The target was an SRPBCC domain-containing protein.

Target sequence: MREISTYVDVDAGPGLVWEVLTDFTRYPDWNPYIRAVTGEIQVGATLALQTQPAKGRPVNFKARVTAVTEGVEIRWAGGLPIPGLFGGDHGFALNPHNGGTRVVQDERFSGLLVPVMSSISIIDRTLENFERMNQPLKEWVEAKASAGAGR

Starting minibinder sequence: MSEELRRLRDEFASLVREFLERRRERGDDDEALPEVVKYLTIFALNAIDEGDEEAVRKLIKLHLALFGPR

Modelled complex:
């Protein structure tokens, strides 16, 4: 098993961050990596995801929602369609931090092919793409926070 | 593209064609195995685009281990 993690600090409350993360219709407007998501935000539901890595071809896949706690955490898990071969459990966790929110992204990779996928940079490139989401998420949420406070 | 990378690309493409031909001859209609091959092919094409010959060699070995003729 291998695990990757990154975070970003957002100057807005967890509720607004949650609204942004769960409004799948707006992902094309801010998320450079996860370009589209369809499906229900409900444990057990299947999501269809379209991703565009910084380098390489688009990757489309399905994942099952494994955790939803409003304002706190959303997780989904997917992988190659043969059990035990290769999979990942990806999540966003929202932690109150200095009057705003620390948004932690992580993924836990599992399966027989983890060493091979690591050796061909799949896991490291996934971390890079998660990091690509951090600043756009911050900017999008904070812009919404300013508009809502505004006037 | 280097001559070696071109040879590796052609070898990988041949392995995928052979996999599909064997499936057609056997009448296999499952979708899980071809889906795995699809993702491995995406990884191989990305490695080729980046000139990463070692990654392509590893993916060839993986394809043979999972789907080779046996």

All structures and binding outcomes described here were predicted by computation, and none was measured in an assay.

## Round 1

Mutating Arg9 to Ala and Tyr39 to Phe enhanced predicted affinity. On binder helix 2, Tyr39 had rested against target Val59 and Leu80 and hydrogen-bonded to the Asn60 backbone. Phe39 kept Leu80 and traded the others for Phe86 and Met117, so removing the hydroxyl may have let the ring settle into more hydrophobic surroundings. Position 9, on helix 1, made no lasting contact, but neither mutation was tested alone. This variant became the parent, the best design so far and the base for further mutations.

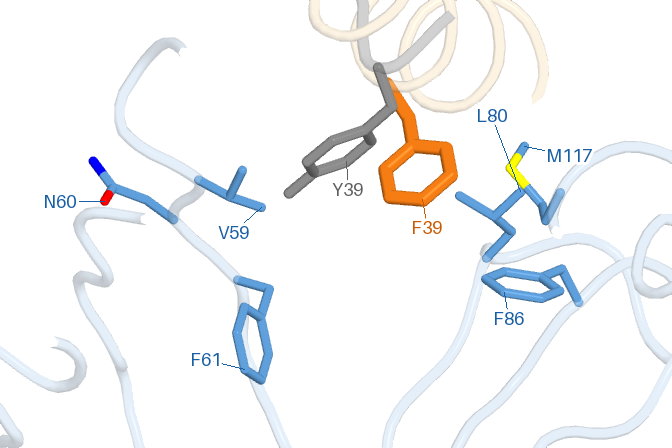
Tyr39 to Phe, with the old side chain gray, the new one orange, and target residues including Leu80, Phe86 and Met117 blue. Only one of the repeated predictions is pictured each time, with dashes for its possible hydrogen bonds; some don't hold up in repeat predictions, and the text doesn't count them.

## Round 2

Computed against the parent, Leu40 to Trp with Leu45 to Trp was strongly negative for binding. Trp40 pressed on target Leu113, which leucine had only grazed. Trp45 still lay against target Arg57 but lost the backbone hydrogen bond to it, perhaps because the bulky rings shifted helix 2.

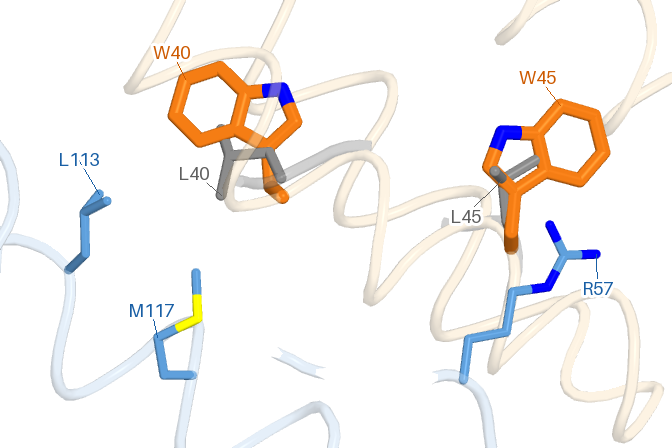
Leu45 to Trp and Leu40 to Trp, with target Arg57, Leu113 and Met117.

## Round 3

The variant with Leu33 to Val and Leu62 to Ile was modelled as a severely compromised binder. The shorter Val33 scarcely reached target Ile82, while Ile62, on helix 3, retained target Leu113 and Val116. Despite some gains elsewhere, Phe39 left target Phe86 and Met117, and Leu45 lost its backbone bond to target Arg57. Even conservative mutations can rearrange distant contacts.

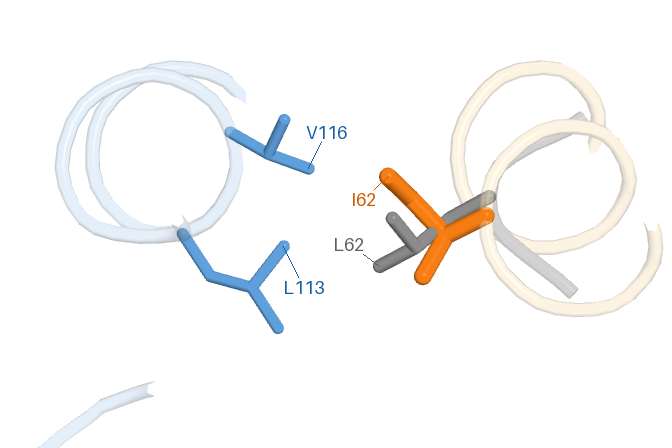
Leu62 to Ile, with target Leu113 and Val116.

## Round 4

Together, Leu33 to Ser, Leu40 to Ile, Asn46 to Ser and Leu66 to Arg sharply reduced predicted affinity. No reliable bound structure emerged. Leu33 had covered target Ile82, and Asn46 had hydrogen-bonded to the target's Arg57 backbone, roles for which serine may have been too small.

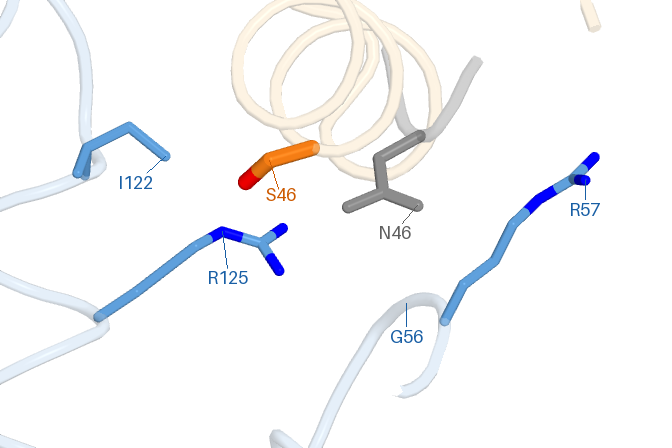
Asn46 to Ser, with target Gly56, Arg57, Ile122 and Arg125.

## Round 5

The computed effect of Phe43 to Leu, Asn46 to Asp, Glu54 to Asp and Leu62 to Ala was positive for binding. Asp46 kept the hydrogen bond to the target's Arg57 backbone and added a salt bridge to its side chain. Leu43 held target Ile122 and gained Met117, Ala62 gave up most of leucine's packing, and position 54 stayed out of contact. The new charge pair was a plausible contributor, though it was not isolated. All four mutations passed into the new parent.

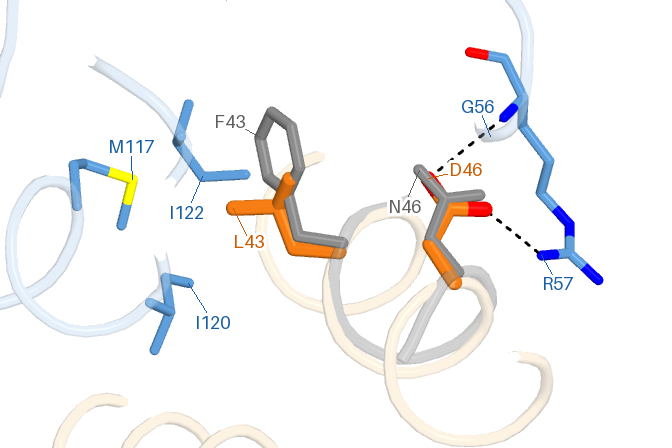
Asn46 to Asp and Phe43 to Leu, with target residues including Arg57, Met117 and Ile122.

## Round 6

A variant carrying Ala32 to Val, Val36 to His, Leu40 to Lys and Leu45 to Glu behaved as a far poorer binder in the prediction. Its placement was uncertain. The parent's Ala32 and Val36 had met target Pro81, Leu80 and Leu85, and polar or charged groups probably suited this largely nonpolar face of helix 2 badly.

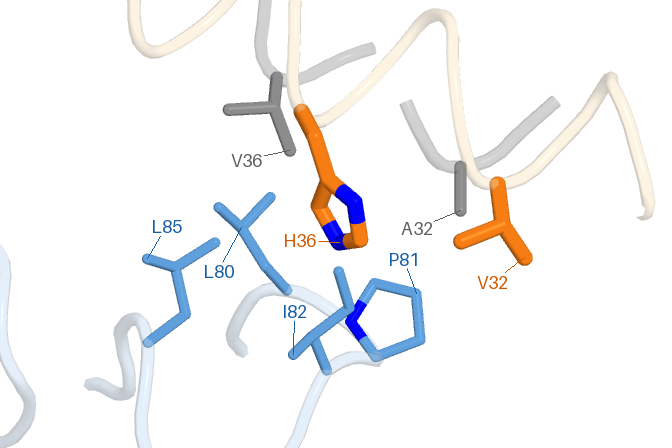
Val36 to His and Ala32 to Val, with target Leu80, Pro81, Ile82 and Leu85.

## Round 7

The mutations Met1 to Pro, Ser14 to Gly, Asp29 to Thr and Glu31 to Gln were about neutral for predicted affinity. None of these positions steadily touched the target before or after, and the parent was kept.

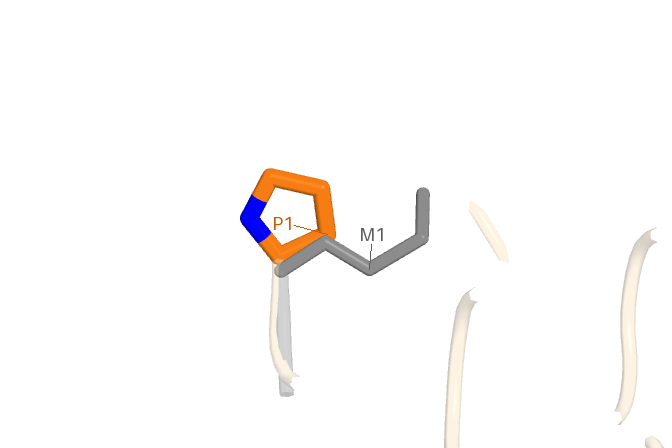
Met1 to Pro, with no target residue near enough to draw.

## Round 8

Relative to the parent, Phe39 to Trp, Leu43 to Phe, Glu50 to Arg and Ala62 to Arg were computed to be very unfavorable for binding. The complex could not be modelled with confidence. Glu50 had formed a salt bridge with target Arg125, so reversing its charge may have caused repulsion, while the other, enlarged side chains may have crowded the interface.

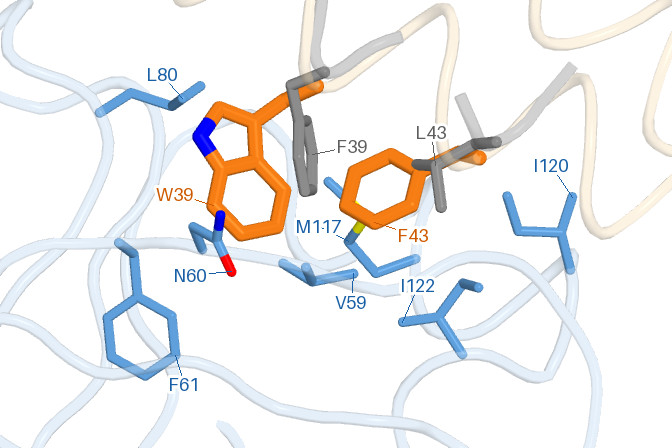
Phe39 to Trp and Leu43 to Phe, with target residues including Leu80, Met117 and Ile122.

## Round 9

With Leu33 to Ser and Lys58 to Leu, the design was predicted to be a much weaker binder. Ser33 let go of target Ile82, and Leu58 only brushed target Val116, whereas lysine had lain along Ser119 and Ile120. The Leu45 backbone bond to target Arg57 also disappeared, and new hydrophobic contacts elsewhere apparently did not compensate.

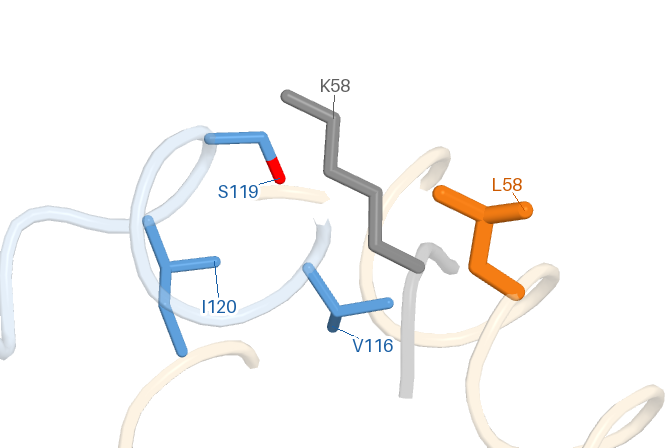
Lys58 to Leu, with target Val116, Ser119 and Ile120.

## Round 10

Mutating Phe12 to Trp and Ile42 to Ser raised predicted affinity. Position 12, on helix 1, had no steady target contact in either form, and Ser42 only skimmed target Arg57, against which isoleucine had packed. The contacts did not explain the gain. Both mutations were carried forward in the new parent.

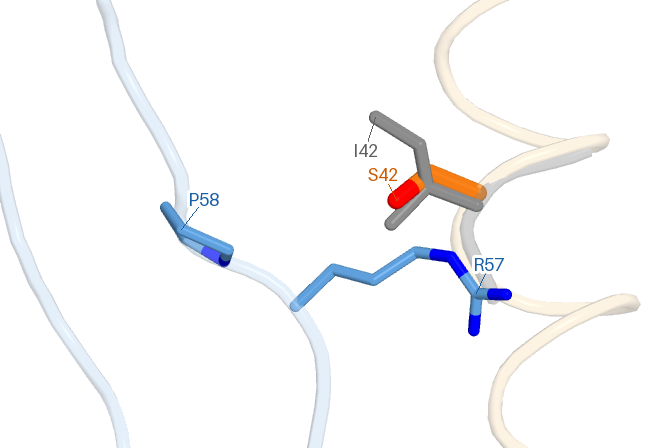
Ile42 to Ser, with target Arg57 and Pro58.

## Round 11

The computed outcome of Leu33 to Ser, Asp46 to Gly, Ala55 to Leu and Leu59 to Val was strongly negative for binding. There was no dependable structure to inspect. Glycine could not supply the salt bridge to target Arg57, and resizing positions 55 and 59 may have spoiled their fit around target Ile120.

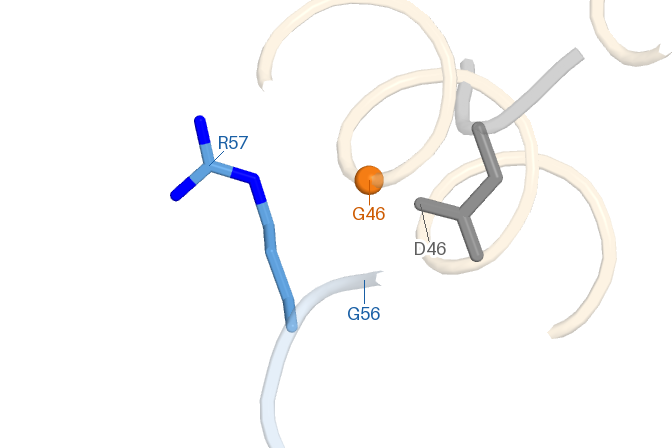
Asp46 to Gly, with target Gly56 and Arg57.

## Round 12

The variant with Leu45 to Tyr and Leu59 to His was modelled as a greatly impaired binder. How it would sit on the target was unclear. The leucines had contacted target Arg57 and Ile120 respectively, and polar histidine was plausibly a poor partner for that isoleucine.

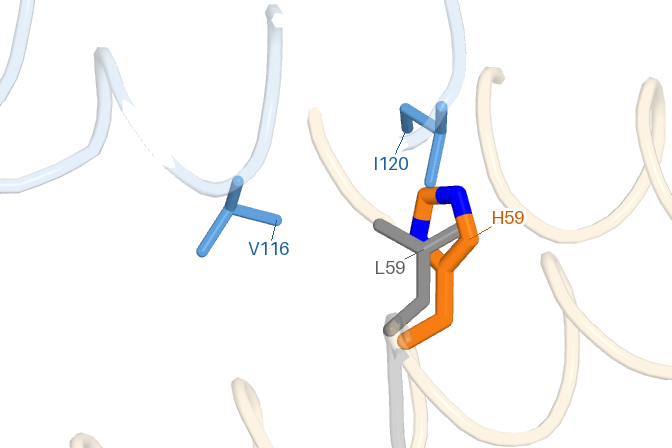
Leu59 to His, laid onto the parent's pose, with target Val116 and Ile120.

## Round 13

Combining Asp10 to Asn, Leu33 to Pro, Pro34 to Val and Lys61 to Ala left predicted affinity about unchanged. Pro33 hardly reached target Ile82, and the other mutated positions lay outside the interface. Binder Phe67 picked up Ile82 and binder Leu66 settled against target Leu113, possibly offsetting the loss. The parent was retained.

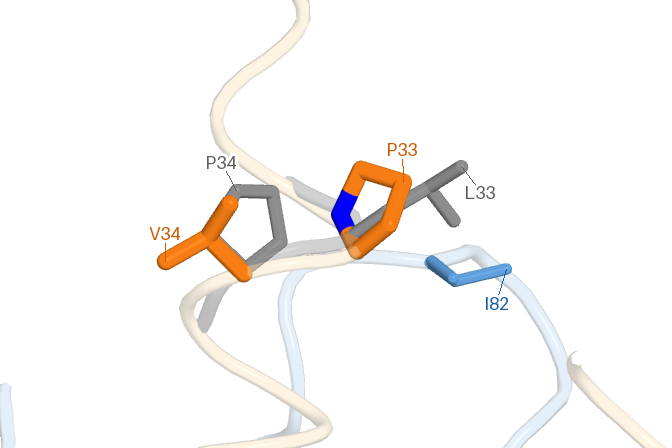
Leu33 to Pro and Pro34 to Val, with target Ile82.

## Round 14

Computed against the parent, Trp12 to Ala, Leu33 to Pro, Ser42 to Met and Ala44 to Val were highly detrimental to binding. Pro33 contacted target Pro81 and Ile82, and Met42 grazed target Val59 and Ile122, but Asp46 lost target Gly56 and its bond to the Arg57 backbone. Since Pro33 had been tolerated in round 13, the other mutations were likelier causes, with the noncontacting positions 12 and 44 perhaps acting through the binder's fold.

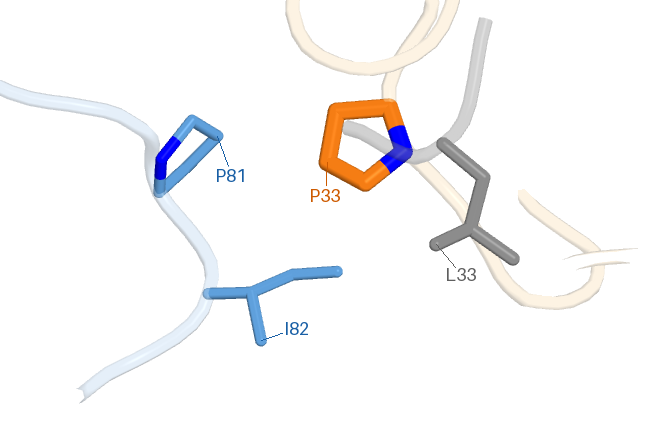
Leu33 to Pro, with target Pro81 and Ile82.

## Round 15

A variant bearing Leu40 to Ile, Asp49 to Gln, Ala55 to Arg and Leu66 to Val was predicted to bind far less well. Neutral Gln49 lost the salt bridge to target Arg57, and Arg55, though still on target Ile120, brought positive charge near Arg125. Positions 40 and 66 lost only marginal contacts, so electrostatics seemed the likelier explanation.

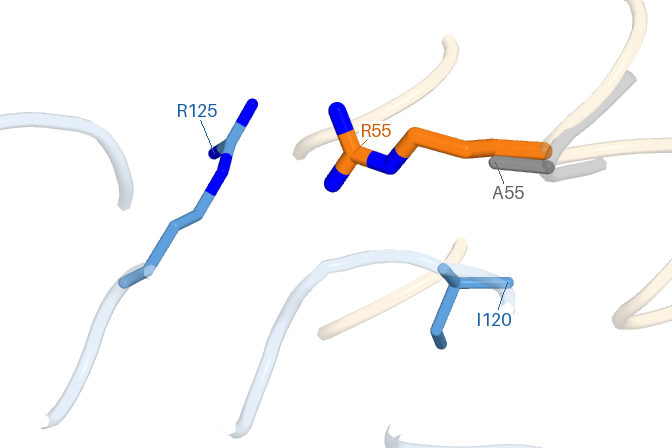
Ala55 to Arg, with target Ile120 and Arg125.

## Round 16

The mutations Leu33 to Phe, Phe39 to Ile, Lys58 to Arg and Leu66 to Val lowered predicted affinity. Ile39 kept target Leu80 but lost Phe86 and Met117, suggesting that the ring's reach mattered. Arg58 preserved lysine's packing without its hydrogen bond to the target's Ser119 backbone. Phe33 stayed on target Ile82, and Val66 rested on target Leu85.

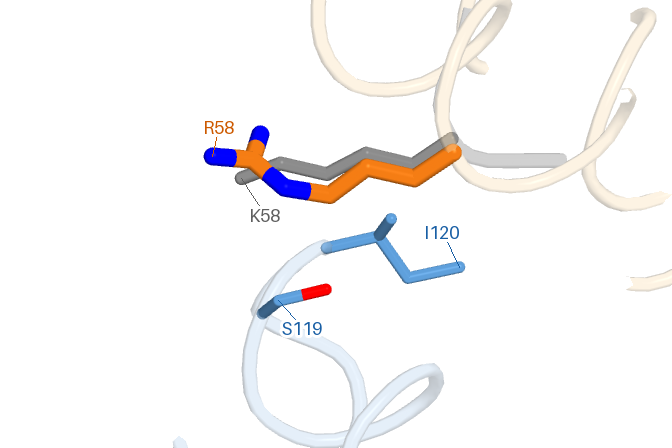
Lys58 to Arg, with target Ser119 and Ile120.

## Round 17

Compared with the parent, Leu43 to Tyr with Leu59 to Val was computed as negative for binding. Tyr43 added target Ile120 to its existing partners, while the shorter Val59 nearly lost that residue. The cost may have come from looser packing or from placing a hydroxyl among nonpolar groups.

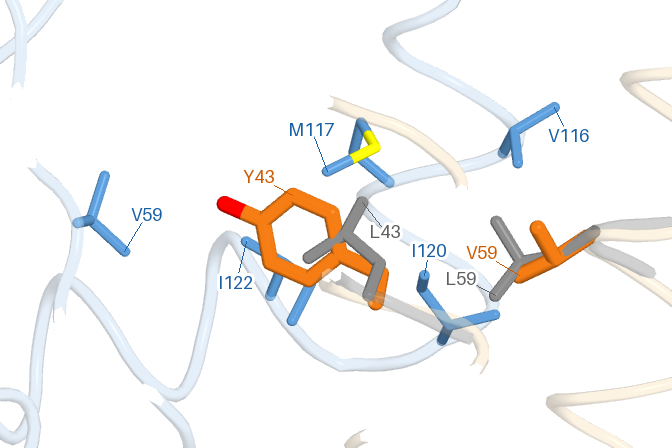
Leu43 to Tyr and Leu59 to Val, with target residues including Met117, Ile120 and Ile122.

## Round 18

With Val36 to Leu, Leu45 to Asp, Glu50 to Asp and Leu66 to Lys, the variant was modelled as a badly compromised binder. No trustworthy complex was obtained. Aspartate may have been too short both to replace Leu45 along target Arg57 and to reach target Arg125 as Glu50 had.

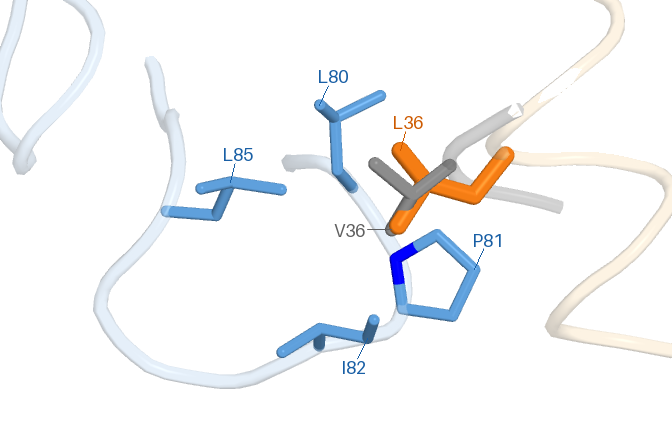
Val36 to Leu, with target Leu80, Pro81, Ile82 and Leu85.

## What the predictions favored

The best design came from round 10 and was predicted to bind far better than the starting one. It had acquired Ala9, Trp12, Phe39, Ser42, Leu43, Asp46, Asp54 and Ala62.

Final sequence: MSEELRRLADEWASLVREFLERRRERGDDDEALPEVVKFLTSLALDAIDEGDEDAVRKLIKAHLALFGPR

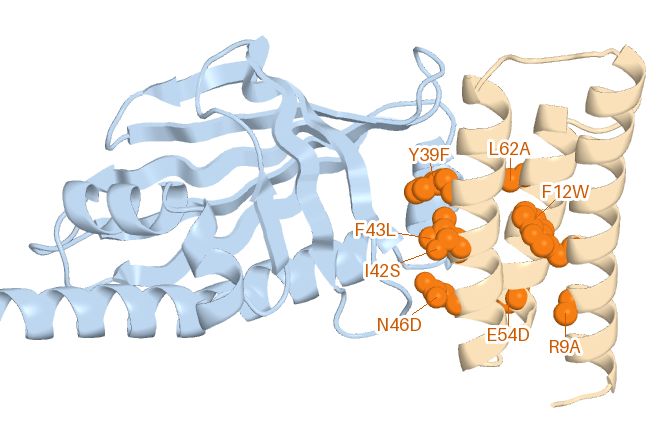
The final complex, with the target pale blue, the binder pale orange and side chains changed from the start as orange spheres.

The predictions favored a nonpolar stripe along binder helix 2: Ala32, Leu33 and Val36 against the target loop from Leu80 to Leu85, an aromatic Phe39 spanning target Leu80, Phe86 and Met117, and Leu43 on target Met117 and Ile122. Farther along, they favored acidic side chains, with Asp46 and Asp49 pairing with target Arg57 and Glu50 with target Arg125, while Leu45 held Arg57 through packing and a backbone hydrogen bond. On helix 3, small Ala55, long Lys58 and hydrophobic Leu59 gathered around target Ile120, and alanine sufficed at position 62.

Because mutations always came in groups, the cautions remained inferences. The predictions disfavored serine at binder position 33, polar or oversized groups on the hydrophobic face, a shortened side chain at 59, positive charge near target Arg125, and changes that broke the hydrogen bonds or salt bridges to target Arg57.